Designing a minibinder against a glyoxalase

The target is a glyoxalase from Clostridioides mangenotii: MKFSGSLISVKDINVSRTFYEDLFGLKVGFDFGINIGFDCGLSLQQDFDWLVGLNKEEIKYKTNNFELYFETEDLEGFIDRLKNYPDITILHDVKSYDWGQRVVRFYDLDWHIIEVGESMASIVRRFLKQGLSIQETADRSQHSIEFVKSCIE

The starting binder has 63 residues: SRNERIMKSFKEWAERYIAENGLTEEEKAKGREIEKYLLEQAEKYPGIINLSAMMDAFLYYLQ

Structure prediction before any mutation:
């Protein structure tokens, strides 16, 4: 069994393509008009009801029962780009985890929950830049010393 | 390459579909234009393509 990606239902595929390209920097891997996929394995489907053989009213939005997870090397830069979409609904403001990761959750254009968080390497580099030792950074980030050392390039 | 094999498989499937599914001459002409379009898109966006996605798109536009 190979996990080969996910397909999400969208109302306007060209608007959604631009949203994911501009906001997340995703690269289109295929574009068949009604179905567009990104190289990362996320794909978009307009008229999802037709594809799966349901009535349009059976396609539910804002179900709050799954999320898409993305990591960034620059959370602040991402949040600034997100401001270009004033109609986007924020689920929660920036939230910090005990391991130092900051995350934000919001809805996409079709009410899928998206989580964007700092990459583990960026968290480690931030602690090192703040003056923590390799050992302190490993303890604080809850990562191995080997991982922390791998981030020092 | 994998994409070349998928494009070839799609082309063979689409041409058989057009010939063997009781289509009118107008529907056959539309099918050939859709086939051409989807093959052009697969060349334009040469990332990882999926045979079933091309087949589904063909059926969607042919309807």
């Amino acid at each position: 069994m190979k996990f080969s990606g996910s397909l999400i239902s969208v109302k306007d595929i060209n608007v959604s393509r631009t949203f994911y390209e501009d906001l997340f920097g995703l690269k289109v891997g295929f574009d068949f008009g009604i179905n567009i996929g990104f190289d990362c394995g996320l794909s978009l489907q307009q008229d999802f009801d037709w594809l799966v053989g349901l009535n349009k009213e059976e396609i539910k939005y804002k179900t709050n029962n799954f999320e898409l997870y993305f990591e960034t090397e620059d959370l602040e830069g991402f949040i600034d780009r997100l401001k270009n979409y004033p109609d986007i609904t924020i689920l929660h403001d920036v939230k910090s985890y005990d391991w130092g990761q900051r995350v934000v959750r919001f809805y996409d254009l079709d009410w899928h929950i998206i989580e964007v968080g700092e990459s583990m390497a960026s968290i480690v580099r931030r602690f090192l830049k703040q003056g923590l030792s390799i050992q302190e950074t490993a303890d604080r980030s809850q990562h191995s010393i080997e991982f922390v050392k791998s981030c020092i390039e | 390459s994998r994409n070349e094999r998928i494009m070839k498989s799609f082309k063979e499937w689409a041409e058989r579909y057009i010939a063997e599914n009781g289509l009118t001459e107008e529907e056959k002409a539309k099918g050939r234009e859709i086939e051409k379009y989807l093959l052009e898109q697969a060349e334009k966006y040469p990332g990882i393509i999926n045979l079933s996605a091309m087949m589904d798109a063909f059926l969607y536009y042919l309807q």

The site has two main parts. One is the target stretch from V28 to N35, which offers the rings of F30 and F32 and backbone groups for hydrogen bonding, with R17 nearby. The other is formed by target D47, W50 and L51. The binder meets them with helix 2, helix 3 and the adjoining loops.

Each round mutates the running best binder, initially the starting design, and is compared with it. All structures and outcomes here are computed predictions, and none is a laboratory measurement.

Round 1 tries A42V + Y61F, which scores about level with the running best and is not kept. Valine rests against target F32, which alanine only grazed. Phenylalanine lacks the tyrosine hydroxyl, so binder position 61 loses its hydrogen bond to the backbone of target I34 and lies against target G33. A gain may offset a loss, or both changes may matter little.

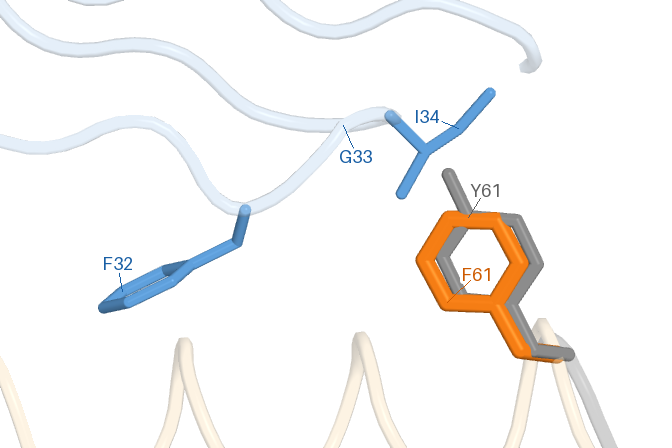
Y61F beside target F32, G33 and I34, with the old side chain gray, the new one orange and target residues blue. Only one of the repeated predictions is pictured each time, with dashes for its possible hydrogen bonds; only those that persist from model to model count as bonds in the text.

In round 2, Q41E + D56Y, the modelled interaction gets weaker. Binder Q41 hydrogen-bonds to the backbone of target D31, and binder D56 sits against target L51. The variant has no reliable placement, so its contacts are unknown. Glutamate cannot donate a hydrogen bond as glutamine can, and tyrosine may be too bulky at position 56.

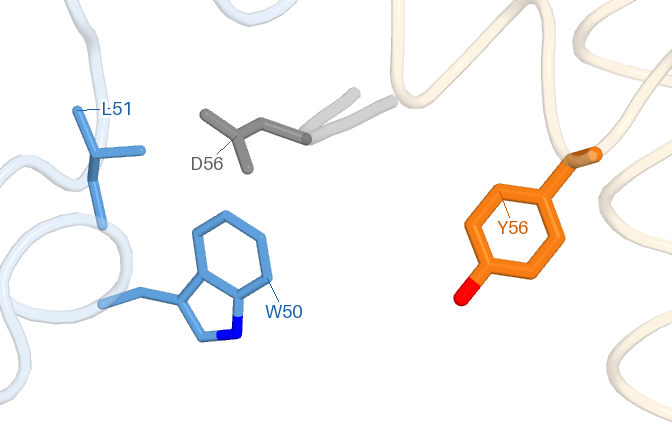
D56Y laid onto the earlier pose, with target W50 and L51.

Round 3 combines G31A + I34V + Q41E + Y61N and is predicted to be harmful. Binder G31 and I34, in helix 2, have no steady contact with the target, whereas binder Q41 and Y61 both hydrogen-bond to its backbone. No dependable pose emerges, and the latter pair are the likelier cause: asparagine, for instance, has far less reach than tyrosine.

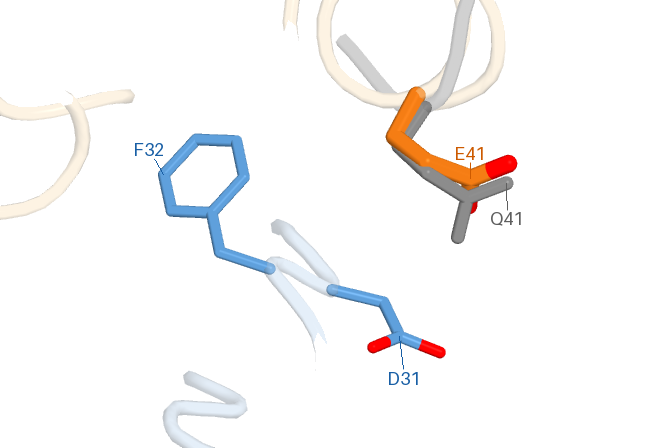
Q41E with target D31 and F32.

Y37V + L38V + I48V + L59V, in round 4, scores below the running best. Binder L38 lies against target F32 and binder L59 against target W50, while the other two positions only brush the site. The variant cannot be placed with confidence. Valine is shorter than leucine and less comfortable in a helix, so both packing and fold may suffer.

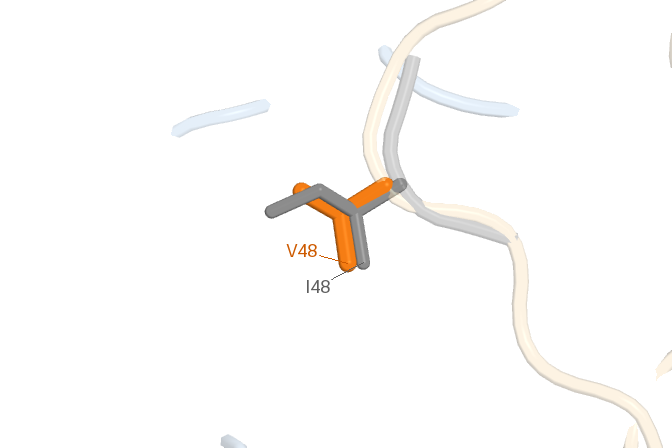
I48V, with no target residue near enough to draw.

Round 5 brings Q41K + Y45G + D56L, and the modelled interaction weakens. Binder Y45, in the loop after helix 2, hydrogen-bonds to target R17 and covers target V28, F30 and D31. Glycine removes that whole side chain. This could explain the uncertain pose, although the other mutations also alter residues touching target D31 and L51.

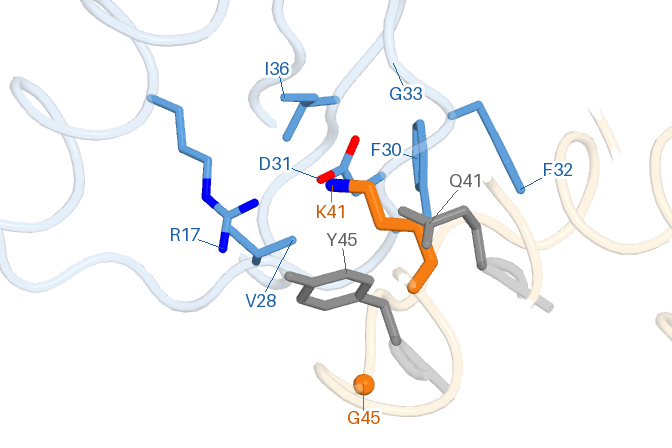
Y45G and Q41K laid onto the earlier pose, with target residues including R17, V28, F30 and D31.

Round 6, Y37K + Y61M, is predicted to be harmful. Binder Y37 only skims target F32 and G33, but binder Y61 bonds to the backbone of target I34. Two flat rings become flexible chains, and no clear pose results. Since Y61F gave up the same bond in round 1 without a net cost, the loss of a ring may matter more.

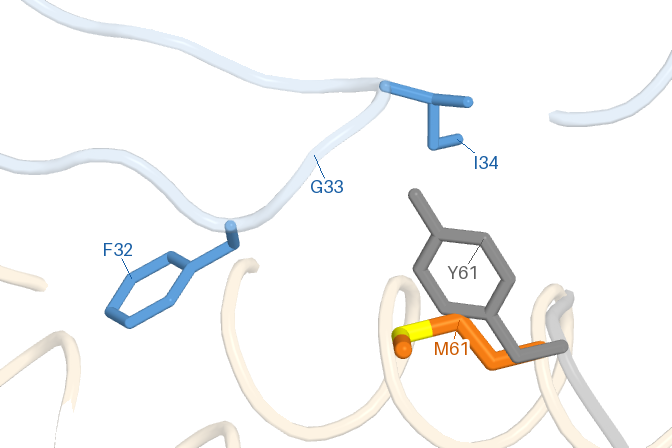
Y61M with target F32, G33 and I34.

With M54Q + L59S + Y60K + Q63L, round 7 scores below the running best. Binder M54 touches target F32, and binder L59, Y60 and Q63 gather around target W50. Binder Y60 also contacts target I34 and hydrogen-bonds to target D47. The variant's position is unresolved, plausibly because helix 3 loses much of its nonpolar face.

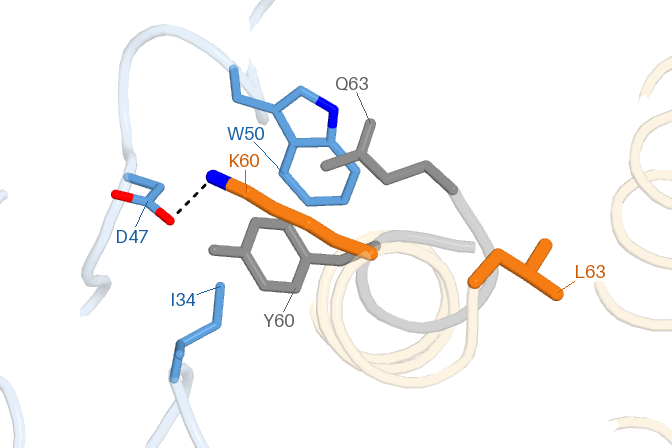
Y60K and Q63L with target I34, D47 and W50.

Round 8 tests L38F + D56M + Y60P + Y61H, and the modelled interaction gets weaker. All four original residues touch the target, spanning its F32, I34, D47, W50 and L51, and no trustworthy pose shows what replaces those contacts. Proline is a natural suspect, as it removes the ring of binder Y60 and tends to break helices, but it is not tested alone.

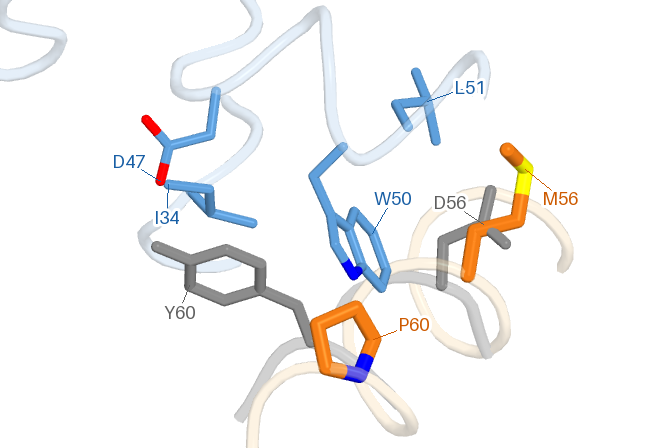
Y60P and D56M laid onto the earlier pose, with target I34, D47, W50 and L51.

A42N + G47M + A57K, in round 9, is predicted to be harmful. Binder G47 makes a backbone-to-backbone hydrogen bond with target G29, and both alanines lightly touch target F32. Each replacement is larger, and the variant finds no convincing placement. Crowding is a reasonable guess, and the loop may also need a backbone shape that glycine adopts easily.

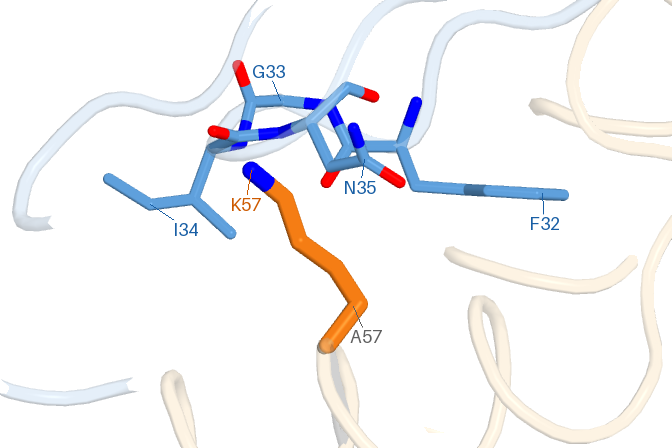
A57K laid onto the earlier pose, with target F32, G33, I34 and N35.

Round 10 tries P46G + I49F, and the modelled interaction gets stronger, making this the running best. In the binder loop, F49 meets target F30 and F32 as isoleucine did, while position 46 still just grazes target G29. Elsewhere, binder A42 now packs against target F32 and binder Y61 against target G33. The larger ring probably suits the target's aromatic pair, and glycine may help the loop settle, but their contributions cannot be separated.

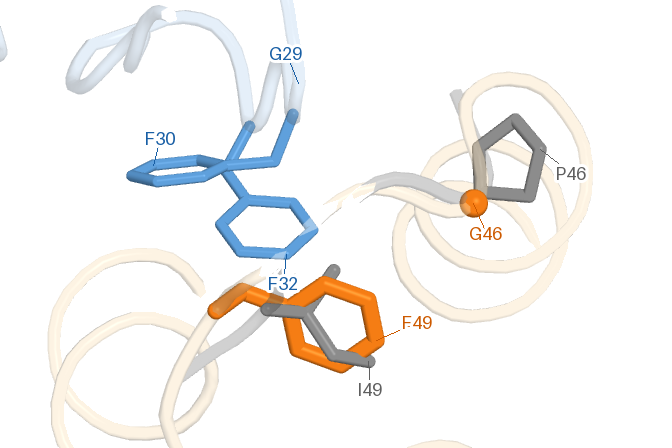
I49F and P46G with target G29, F30 and F32.

In round 11, Q41W + G46H scores far below the running best. Binder Q41 by now lies against target F32 as well as bonding to the backbone of target D31, and binder G46 is at the edge of target G29. The new contacts cannot be read reliably. Tryptophan may be too large for the space the slender glutamine occupies.

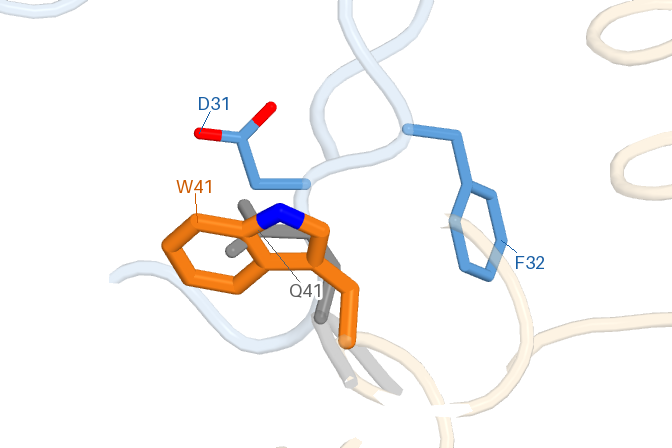
Q41W with target D31 and F32.

Round 12, R2E + G31A + I48N + N50T, is predicted to be helpful, and all four are carried forward. Only binder position 48 has even a faint contact, which shifts from target G29 and F30 to target F30 and D39. Binder Y45 gains packing with target G29, while binder Y61 loses it with target G33. These small shifts do not clearly explain the gain, though alanine may steady helix 2. G31A also appeared in round 3, a reminder that a group's outcome is no verdict on each member.

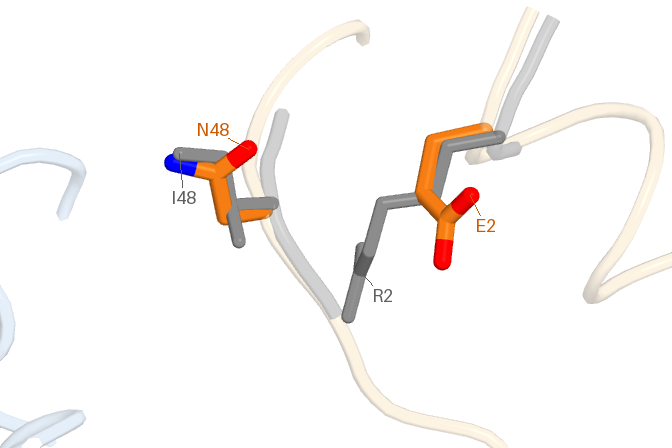
I48N and R2E, with no target residue near enough to draw.

A19K + K36A + M55I, in round 13, scores above the running best and replaces it. The positions lie in binder helices 1, 2 and 3 respectively, and none touches the target steadily before or after. Contacts do not account for this result; an effect on the binder's own fold is possible.

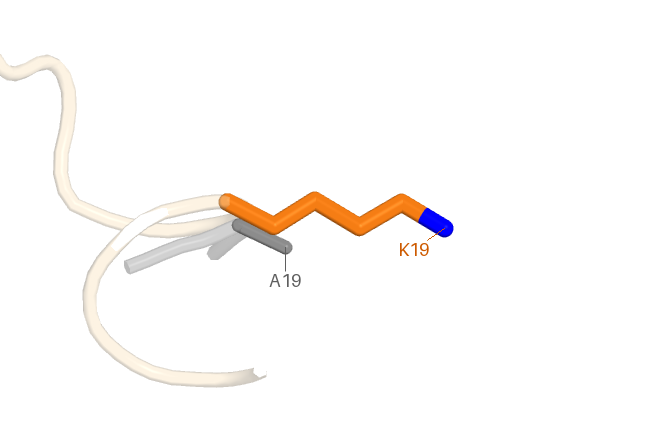
A19K, with no target residue close enough to show.

Round 14 introduces F49L + M54R + Q63M, and the modelled interaction gets much weaker. Binder F49 and M54 both lean on target F32, and binder Q63 hydrogen-bonds to target W50. No firm pose remains. Removing a ring and placing a charge beside the target's phenylalanines would plausibly spoil that nonpolar cluster, and methionine lacks glutamine's hydrogen-bonding amide.

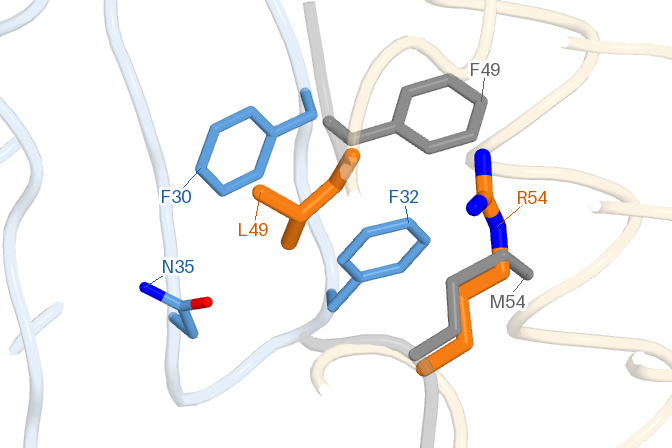
F49L and M54R with target F30, F32 and N35.

Round 15, Q41A + A42V + L59E + Q63L, is predicted to be very harmful. Binder A41 and V42 still pack against target F32, but the bond to the backbone of target D31 is gone. Binder E59 and L63 hardly reach target W50, and the hydrogen bond to it disappears too. A new bond from binder Y61 to the backbone of target F32 apparently cannot compensate. Covering target F32 seems insufficient when these other attachments are lost.

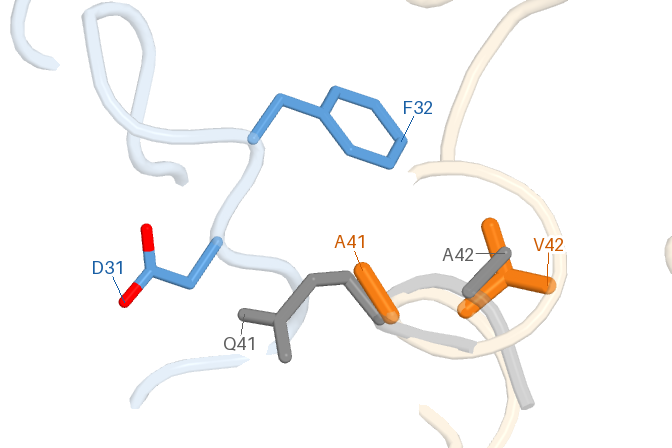
Q41A and A42V with target D31 and F32.

In round 16, F49L + L59V + Y60W scores far below the running best. Binder L49 keeps target F32 but loses target F30, and binder V59 only grazes target W50. Binder W60 retains contact with target I34 and W50 and the hydrogen bond to target D47, though not the packing against it. Binder Y61 leaves target I34 and bonds to the backbone of target F32 instead. Thinner packing in both parts of the site is a likely explanation.

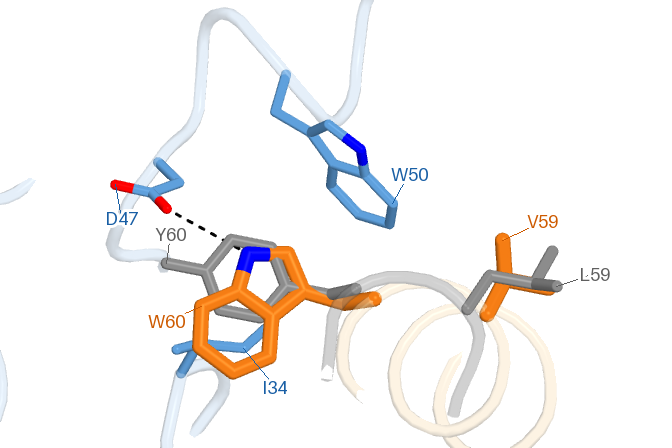
Y60W and L59V with target I34, D47 and W50.

With N48Y + M54I + A57F + Y61W in round 17, the modelled interaction becomes much weaker. Binder M54, A57 and Y61 line the target stretch from F32 to I34, and binder N48 lightly touches target F30. The variant has no credible pose. Three positions gain bulk, which may keep the binder from seating against this stretch.

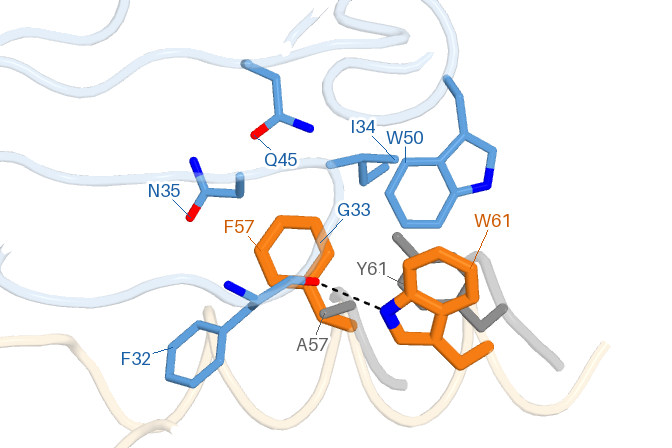
Y61W and A57F with target residues including F32, G33, I34 and W50.

Round 18, G46N + M54L + D56N, is predicted to be harmless but brings no gain, so the running best stays. Binder N46 still skims target G29, binder L54 rests on target F32, and binder N56 on target L51. Leucine preserves nonpolar character and asparagine preserves shape, which suggests that neither methionine at 54 nor a negative charge at 56 is essential.

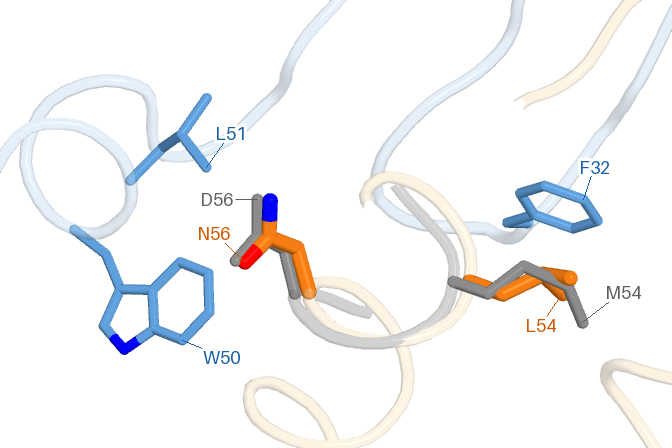
D56N and M54L with target F32, W50 and L51.

The overall best is the design from round 13, carrying R2E + A19K + G31A + K36A + P46G + I48N + I49F + N50T + M55I. It scores far above the start, and its predicted interface is moderately confident.

Its sequence is: SENERIMKSFKEWAERYIKENGLTEEEKAKAREIEAYLLEQAEKYGGNFTLSAMIDAFLYYLQ

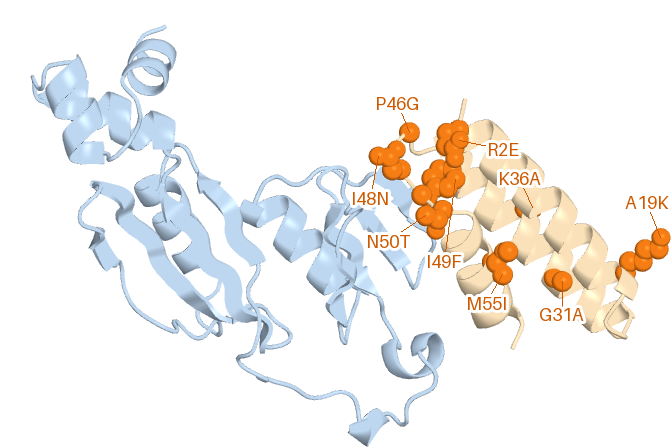
The final complex, with the target pale blue, the binder pale orange and side chains that differ from the start as orange spheres.

The predictions favor a binder that surrounds target F32 with nonpolar side chains, here L38, A42, F49, A53 and M54, with the ring at 49 also reaching target F30. They favor hydrogen bonds to the target backbone along the same stretch: from binder glutamine 41 to target D31, from binder glycine 47 to target G29, and from binder tyrosine 61 to target I34, although phenylalanine may serve at 61. Binder Y45 extends this patch to target R17. Around target W50, the preferred binder residues are leucine at 59, glutamine at 63 and a tyrosine at 60 that also bonds to target D47, with aspartate or asparagine at 56 beside target L51.

The predictions disfavor charged or shortened side chains in the nonpolar patches, large additions at binder positions 41, 57 and 61, and proline in helix 3. Because every round changes several residues, these preferences are inferences from combinations. The designs predicted to improve all keep the main contacts while changing the connecting loop or positions away from the interface.